# Designing a minibinder for a zinc finger CGNR domain-containing protein

The target was a bacterial zinc finger CGNR domain-containing protein.

Target sequence: MAGNTALDLVNTLDNRFHEGGPDELLESYDDLLRFVQQAGLLTAAQVRRLRRQTGAEAERRRALDQVKELREAVAGVAYALLDAEELPIHGIATLQEYFHRANAARRLTDDGKRLVWSWPEGEKLSAPLWLLTREGEKLLLSEQVNRLRFCASDTCRWLFLDTSKNQTRRWCDMKICGNRMKARRYQARLAGE

Starting binder sequence: MDFLEMWRVSEGEEFYLFMQFKRLHSLNPDDGTPEAFAALLDPEEAAAFERFMARYREARARQ

Computed backbone of the complex, before any changes:
Amino acid sequence: MAGNTALDLVNTLDNRFHEGGPDELLESYDDLLRFVQQAGLLTAAQVRRLRRQTGAEAERRRALDQVKELREAVAGVAYALLDAEELPIHGIATLQEYFHRANAARRLTDDGKRLVWSWPEGEKLSAPLWLLTREGEKLLLSEQVNRLRFCASDTCRWLFLDTSKNQTRRWCDMKICGNRMKARRYQARLAGE
Amino acid sequence: MDFLEMWRVSEGEEFYLFMQFKRLHSLNPDDGTPEAFAALLDPEEAAAFERFMARYREARARQ
């Protein structure tokens, strides 16, 4: 994992810049539920309760479309930061609207130990949207944005956070992209001798 | 290979194995096979990926 849920969300539109892509992984609301469960934002029980709601297909489709809108706004700002370009005005406005709406939708609840903000997880079909909005806010309004990188592989460009000590990580995954690029460089040196 | 069906049969943390395999395949479709991906993993990860692939293949066969 990239170690950051907002970046994992961006990567659900996979191969964004590849000629053979992009590949949309979030085709249905159930795909969104699987994503947020695997990210630890919802429990299996909460996902089951949301899955069992009947007569709500329009609401599910709306929530899914809004997650995709949020995702593209996060992606647009993140890539603009990396390319040292002006931040996209429409992307910023979209983020601001979602941050505002998430704050309006949250409720104080008791988790058995203390008060917490919640988006009635397991009750509201929009809860995944607000939880992911919070993850995007945490990333983009933090010093972690200074560690944003894209993979050095010519064909990858996945976003990741460089958590290495000296900010020297160049590949999103050392086993896949890093070792392949190191092997290419080694073979090129041997050929150049 | 149906990557959406593959993800849909994944369990727990298999999301990372799925995304990593999909990326290997996208970078080199002809050589980016399940076997080539498993060879890049340590033994525990490779065994987990093989169990994941077995569930995917079983799900496809049940069509």
């Amino acid at each position: 994992m990239a170690g950051n849920t907002a970046l994992d969300l961006v990567n659900t539109l996979d191969n964004r810049f590849h000629e053979g892509g992009p590949d949309e992984l979030l085709e249905s609301y159930d795909d969104l539920l699987r994503f947020v469960q695997q990210a630890g934002l919802l429990t299996a029980a909460q996902v089951r309760r949301l899955r069992r709601q009947t007569g709500a297909e329009a609401e599910r489709r709306r929530a899914l479309d809004q997650v995709k809108e949020l995702r593209e706004a996060v992606a647009g700002v993140a890539y603009a930061l990396l390319d040292a370009e002006e931040l996209p005005i429409h992307g910023i406005a979209t983020l601001q609207e979602y941050f505002h709406r998430a704050n309006a939708a949250r409720r104080l609840t008791d988790d058995g130990k203390r008060l917490v903000w919640s988006w009635p997880e397991g009750e509201k079909l929009s809860a995944p949207l607000w939880l992911l909005t919070r993850e995007g806010e945490k990333l983009l309004l933090s010093e972690q944005v200074n560690r944003l990188r894209f993979c050095a592989s010519d064909t990858c460009r996945w976003l990741f956070l460089d958590t290495s000590k000296n900010q020297t990580r160049r590949w999103c995954d050392m086993k896949i992209c890093g070792n392949r690029m190191k092997a290419r460089r080694y073979q090129a040196r041997l050929a150049g001798e | 290979m149906d990557f959406l069906e593959m993800w849909r049969v994944s369990e727990g943390e298999e999301f990372y194995l799925f995304m990593q395999f999909k990326r290997l395949h996208s970078l080199n479709p002809d050589d980016g096979t399940p076997e080539a991906f498993a060879a890049l993993l340590d033994p525990e990860e490779a065994a987990a990926f093989e169990r994941f692939m077995a569930r995917y293949r079983e799900a496809r066969a049940r069509q």

All structures and binding effects described here were computed, not measured.

## Round 1: S10Y and E45W

With S10Y in the loop after helix 1 and E45W in helix 4, the binder was predicted to bind far worse. Its Ser10 had hydrogen-bonded to target Gln38, and its Glu45 had formed a salt bridge with target Lys175. The variant could not be placed reliably, so its contacts were unknown. Bulky aromatics may have suited these polar sites poorly. The starting design remained the running best.

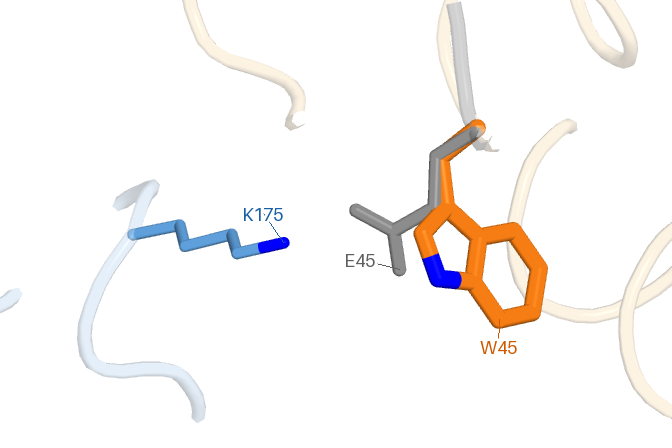
E45W near target Lys175, overlaid on the earlier pose, with the old side chain gray, the new one orange and the target blue. These views use one predicted model apiece and draw its polar contacts as dashes; the discussion ignores those that don't recur across predictions.

## Round 2: S10T and Q20R

The loop substitution S10T and the helix 2 substitution Q20R were together computed to be favorable. Binder Thr10 kept the hydrogen bond to target Gln38. Binder Arg20 turned glutamine's hydrogen bond with target Asp173 into a salt bridge and still lay against target Ile176. That charge pairing plausibly outweighed repulsion from nearby target Lys175, although neither substitution was tested alone. Both were carried forward.

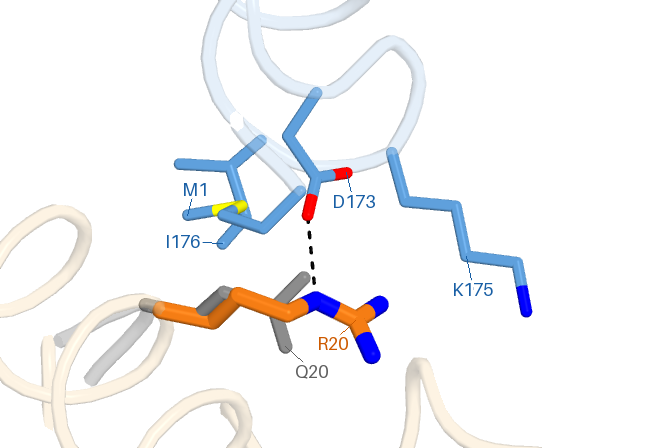
Q20R with target Asp173, Lys175 and Ile176.

## Round 3: R20I

R20I, in helix 2, gave a variant predicted to bind worse. Isoleucine touched target Trp158, Trp171 and Ile176, but could not pair with target Asp173. The added hydrophobic contact apparently did not repay the lost salt bridge, and the binder kept Arg20.

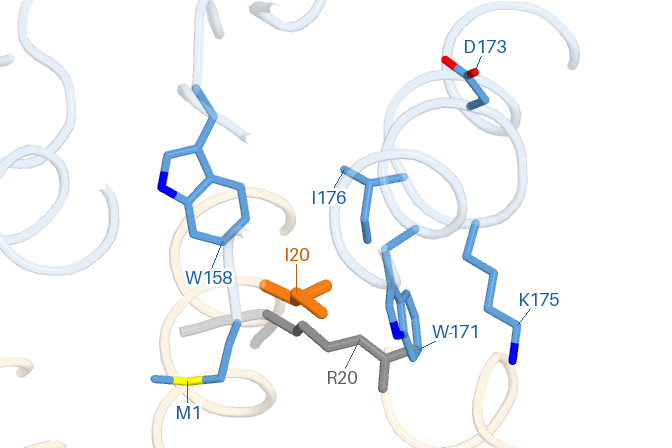
R20I among target Trp158, Trp171, Asp173 and Ile176.

## Round 4: L27R and E45H

Combining L27R in helix 2 with E45H in helix 4 was computed to be strongly unfavorable. Binder Leu27 had rested against target Arg180; arginine instead contacted target Cys156 and hydrogen-bonded to the backbone of target Thr155. Binder Glu45 had only grazed target Lys175, and histidine found no lasting partner. Trading leucine's packing for a positive charge near a target arginine may have been costly. Neither substitution was kept.

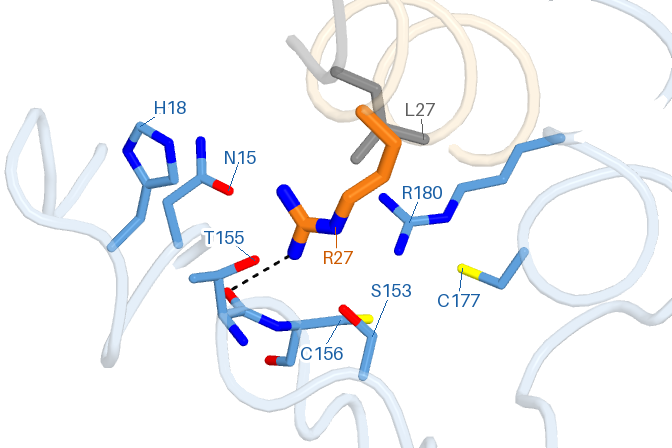
L27R with target Thr155, Cys156 and Arg180.

## Round 5: R20M and E45I

The variant carrying R20M and E45I was predicted to bind worse than the running best and was dropped. Binder Met20 stayed against target Ile176 but gave up the salt bridge to target Asp173, while binder Ile45 made no stable contact. As in round 3, extra packing appeared, here including binder Phe18 against target Leu25, yet seemed a poor exchange for the charge pair.

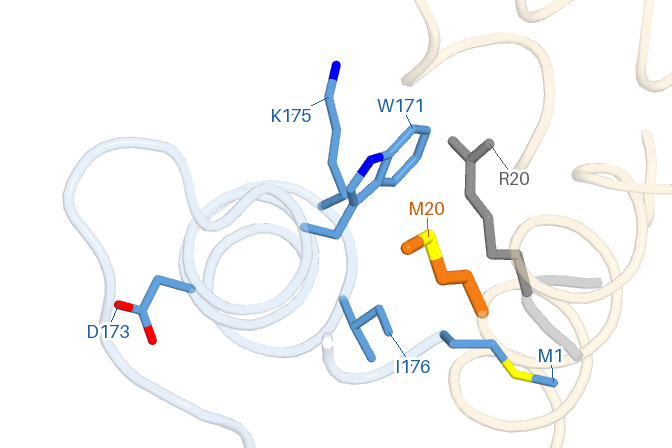
R20M near target Asp173 and Ile176.

## Round 6: R8K

R8K, in helix 1, was computed to be favorable and entered the running best. Like arginine, lysine formed a salt bridge with target Asp31 near the positive target Arg34, but it did not press against Arg34. New hydrogen bonds linked target Arg34 to binder Thr10 and the backbone of binder Trp7. Trp7 also switched its hydrogen bond from target Gln38 to the backbone of target Leu25, and some nearby packing was lost. The slimmer lysine may have let its neighbors settle more comfortably.

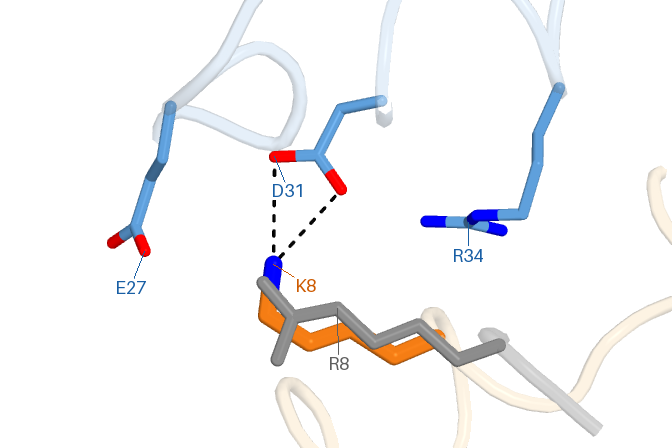
R8K with target Glu27, Asp31 and Arg34.

## Round 7: R23H

After R23H in helix 2, the design was predicted to bind worse. Binder Arg23 had lain across target Cys156, Trp158 and Cys177. Histidine retained the cysteines but touched target Ile176 in place of Trp158. Arginine's long chain and flat, charged tip suit aromatic surfaces, which may explain the preference. Arg23 stayed.

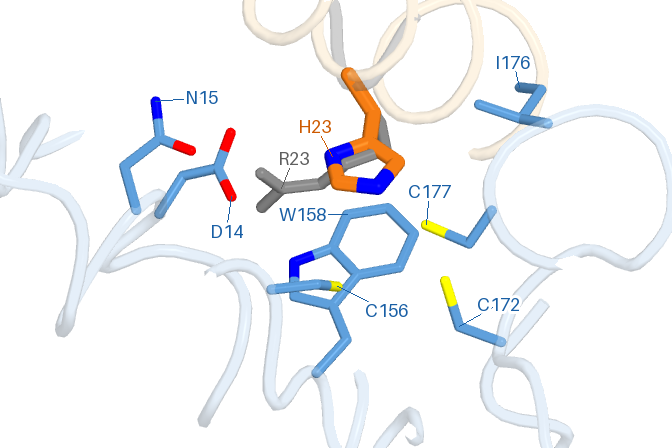
R23H among target Cys156, Trp158, Ile176 and Cys177.

## Round 8: Y16M and R23S

Y16M and R23S, both in helix 2, were computed to be highly unfavorable as a pair. Binder Tyr16 had touched target Met1 and hydrogen-bonded to target Asp8; methionine, lacking a hydroxyl, reached only Met1. Binder Ser23 still met target Trp158 but lost target Cys156 and Cys177, presumably being too short to span that patch. Either loss could have mattered, and the running best stood.

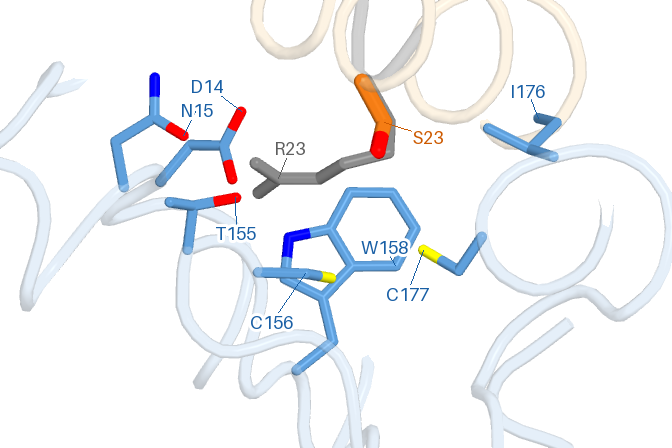
R23S with target Cys156, Trp158 and Cys177.

## Round 9: F18W

F18W, in helix 2, produced a binder predicted to bind much worse. Both rings contacted target Leu25, but with tryptophan present, binder Trp7 lost target Phe35, and binder Met19 lost target Asp14 and Leu25. The larger ring probably disturbed its neighbors' fit while preserving its own contact. The binder retained Phe18.

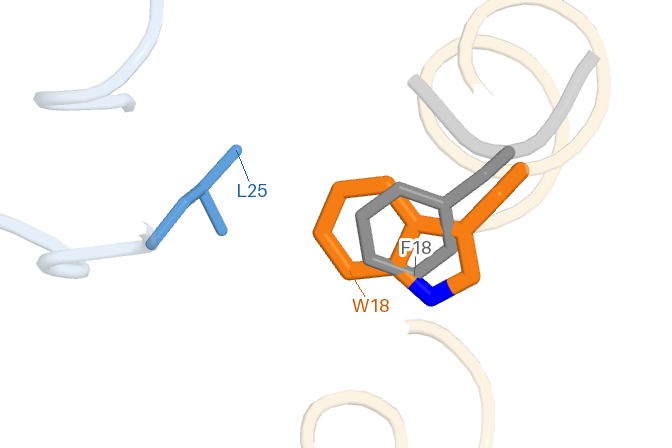
F18W beside target Leu25.

## Round 10: Y16F and L27Q

Together, the helix 2 substitutions Y16F and L27Q were computed to be unfavorable, and both were discarded. Binder Phe16 kept target Met1 but, without the hydroxyl, lost target Asp8. Binder Gln27 still leaned on target Arg180, though the hydrogen bond from the binder backbone at that position disappeared. The missing hydrogen bonds offered a likely explanation, but the two effects could not be separated.

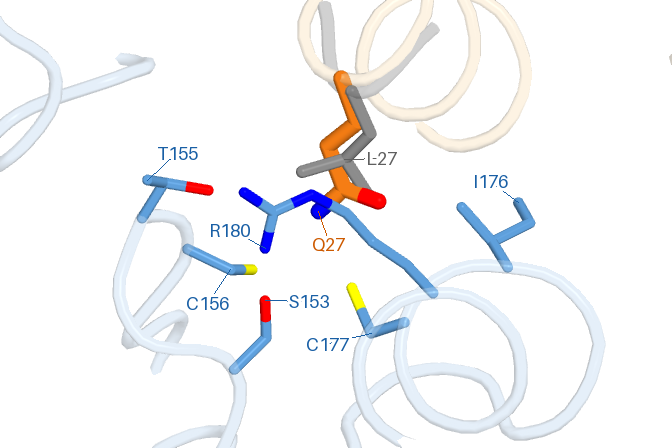
L27Q near target Thr155, Cys156 and Arg180.

## Round 11: R23I and L27Q

When R23I accompanied L27Q, the variant was predicted to bind worse. Binder Ile23 contacted target Trp158 and Ile176 but left target Cys156 and Cys177. Binder Gln27 gained a hydrogen bond to target Thr155 while losing the backbone one to target Arg180. Like histidine and serine, isoleucine covered only part of arginine's footprint, which may have contributed. The running best was unchanged.

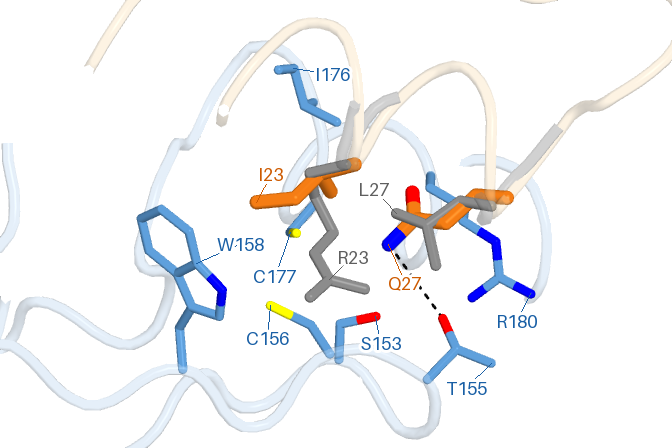
R23I and L27Q with target Thr155, Trp158, Ile176 and Arg180.

## Round 12: G12Q and L24F

With G12Q in the loop and L24F in helix 2, the design was predicted to bind better. Binder Gly12 had merely brushed target Gln38, whereas glutamine lay against target Gln37 and hydrogen-bonded to its side chain and backbone. Binder Phe24 met target Ile176, as leucine had. Elsewhere, binder Trp7 returned its hydrogen bond to target Gln38, and binder Lys8 lost its salt bridge. The gain could have come from the new polar contacts, the broader ring or both. The pair joined the running best.

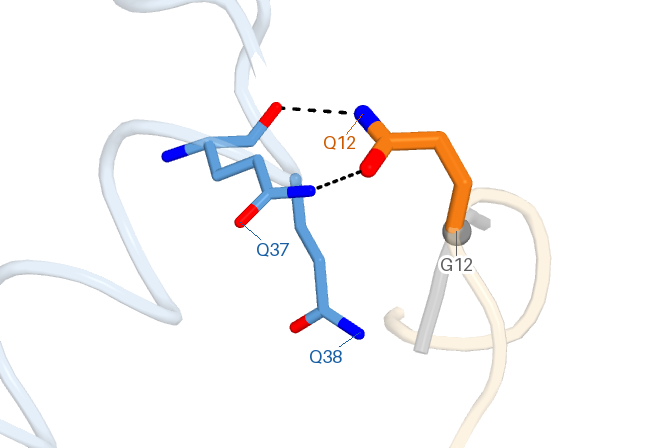
G12Q with target Gln37 and Gln38.

## Round 13: R20W and F24L

R20W with the reversion F24L, both in helix 2, was computed to be very unfavorable and was not adopted. Binder Arg20 and Phe24 had shared target Ile176, with Arg20 also pairing with target Asp173. No dependable pose emerged for the variant. Because earlier binders had accommodated Leu24, the bulky, uncharged tryptophan was the likelier cause.

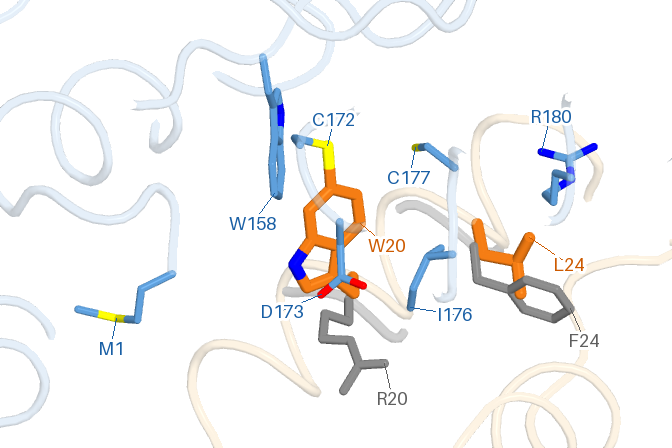
R20W and F24L near target Asp173 and Ile176.

## Round 14: K8R and Y16Q

A design with K8R in helix 1 and Y16Q in helix 2 was predicted to bind worse. Binder Arg8 touched target Arg34, as lysine had, but brought the positive charges close. Binder Gln16 preserved the hydrogen bond to target Asp8 while losing tyrosine's packing against target Met1 and Asp8. Repulsion and the missing ring were both plausible costs, and neither substitution was retained.

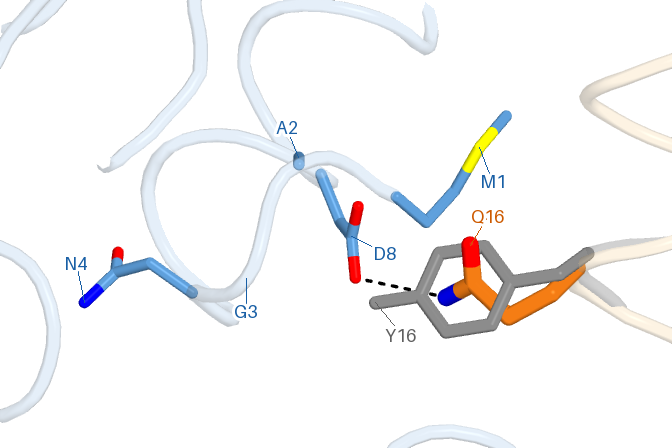
Y16Q with target Met1 and Asp8.

## Round 15: F18T and L40I

F18T in helix 2 plus L40I in helix 3 was computed to be markedly unfavorable, leaving the running best in place. Binder Phe18 had only skimmed target Leu25, and threonine made no persistent contact. Binder Ile40 touched target Lys175, as leucine had. Farther away, binder Lys8 lost target Arg34, and binder Thr10 and Glu11 lost their hydrogen bonds to target Gln38. The contacts at the substituted sites hardly explained so large a drop; the binder's own packing may have shifted.

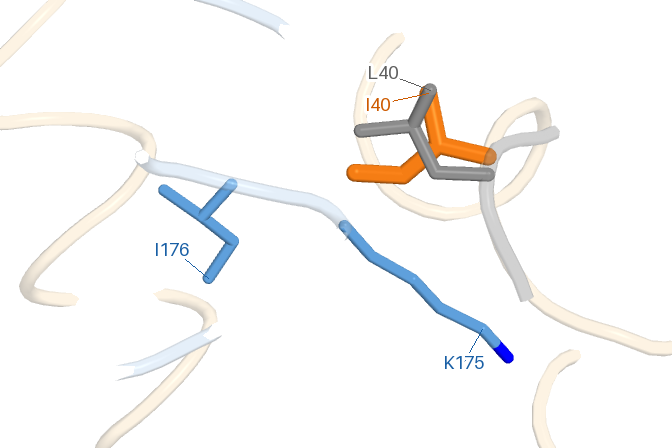
L40I beside target Lys175 and Ile176.

## The final design

The best design overall came from round 12. It carried R8K, S10T, G12Q, Q20R and L24F, and was predicted to bind far better than the start, with a confidently modelled interface.

Final binder sequence: MDFLEMWKVTEQEEFYLFMRFKRFHSLNPDDGTPEAFAALLDPEEAAAFERFMARYREARARQ

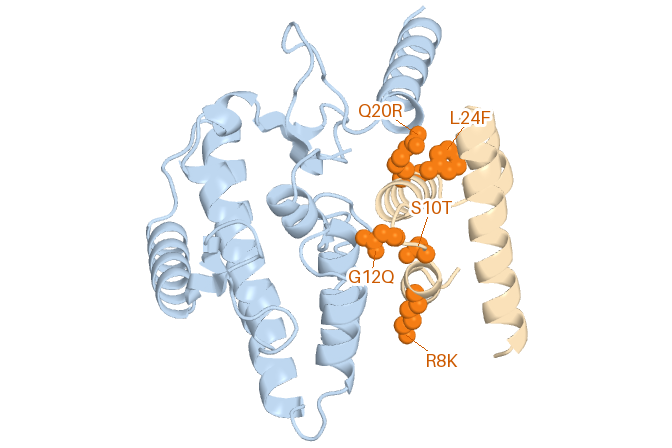
The final complex, with the target pale blue, the binder pale orange and the substituted side chains as orange spheres.

## What this target wants from a binder

Along binder helix 2, the predictions favored arginine at position 20, pairing with target Asp173, and at position 23, covering target Cys156 and Trp158 and, in the final model, pairing with target Asp14. They also favored binder Tyr16, which offered both a ring and a hydroxyl to target Met1 and Asp8, and hydrophobic residues at binder positions 24 and 27, against target Ile176 and Arg180.

In binder helix 1 and the following loop, the preferred designs had lysine at 8, a small hydroxyl side chain at 10 for target Gln38, and glutamine at 12 for target Gln37. Binder Trp7, Phe15 and Met19 supplied packing and binder Lys22 supplied salt bridges, but these were never varied.

The predictions argued against exchanging binder Arg20 for a hydrophobic residue, shortening Arg23, making position 27 polar, or replacing Phe18 with something much larger or smaller. Several of these preferences rested on paired substitutions; the most direct computed evidence supported binder Lys8, Phe18, Arg20 and Arg23.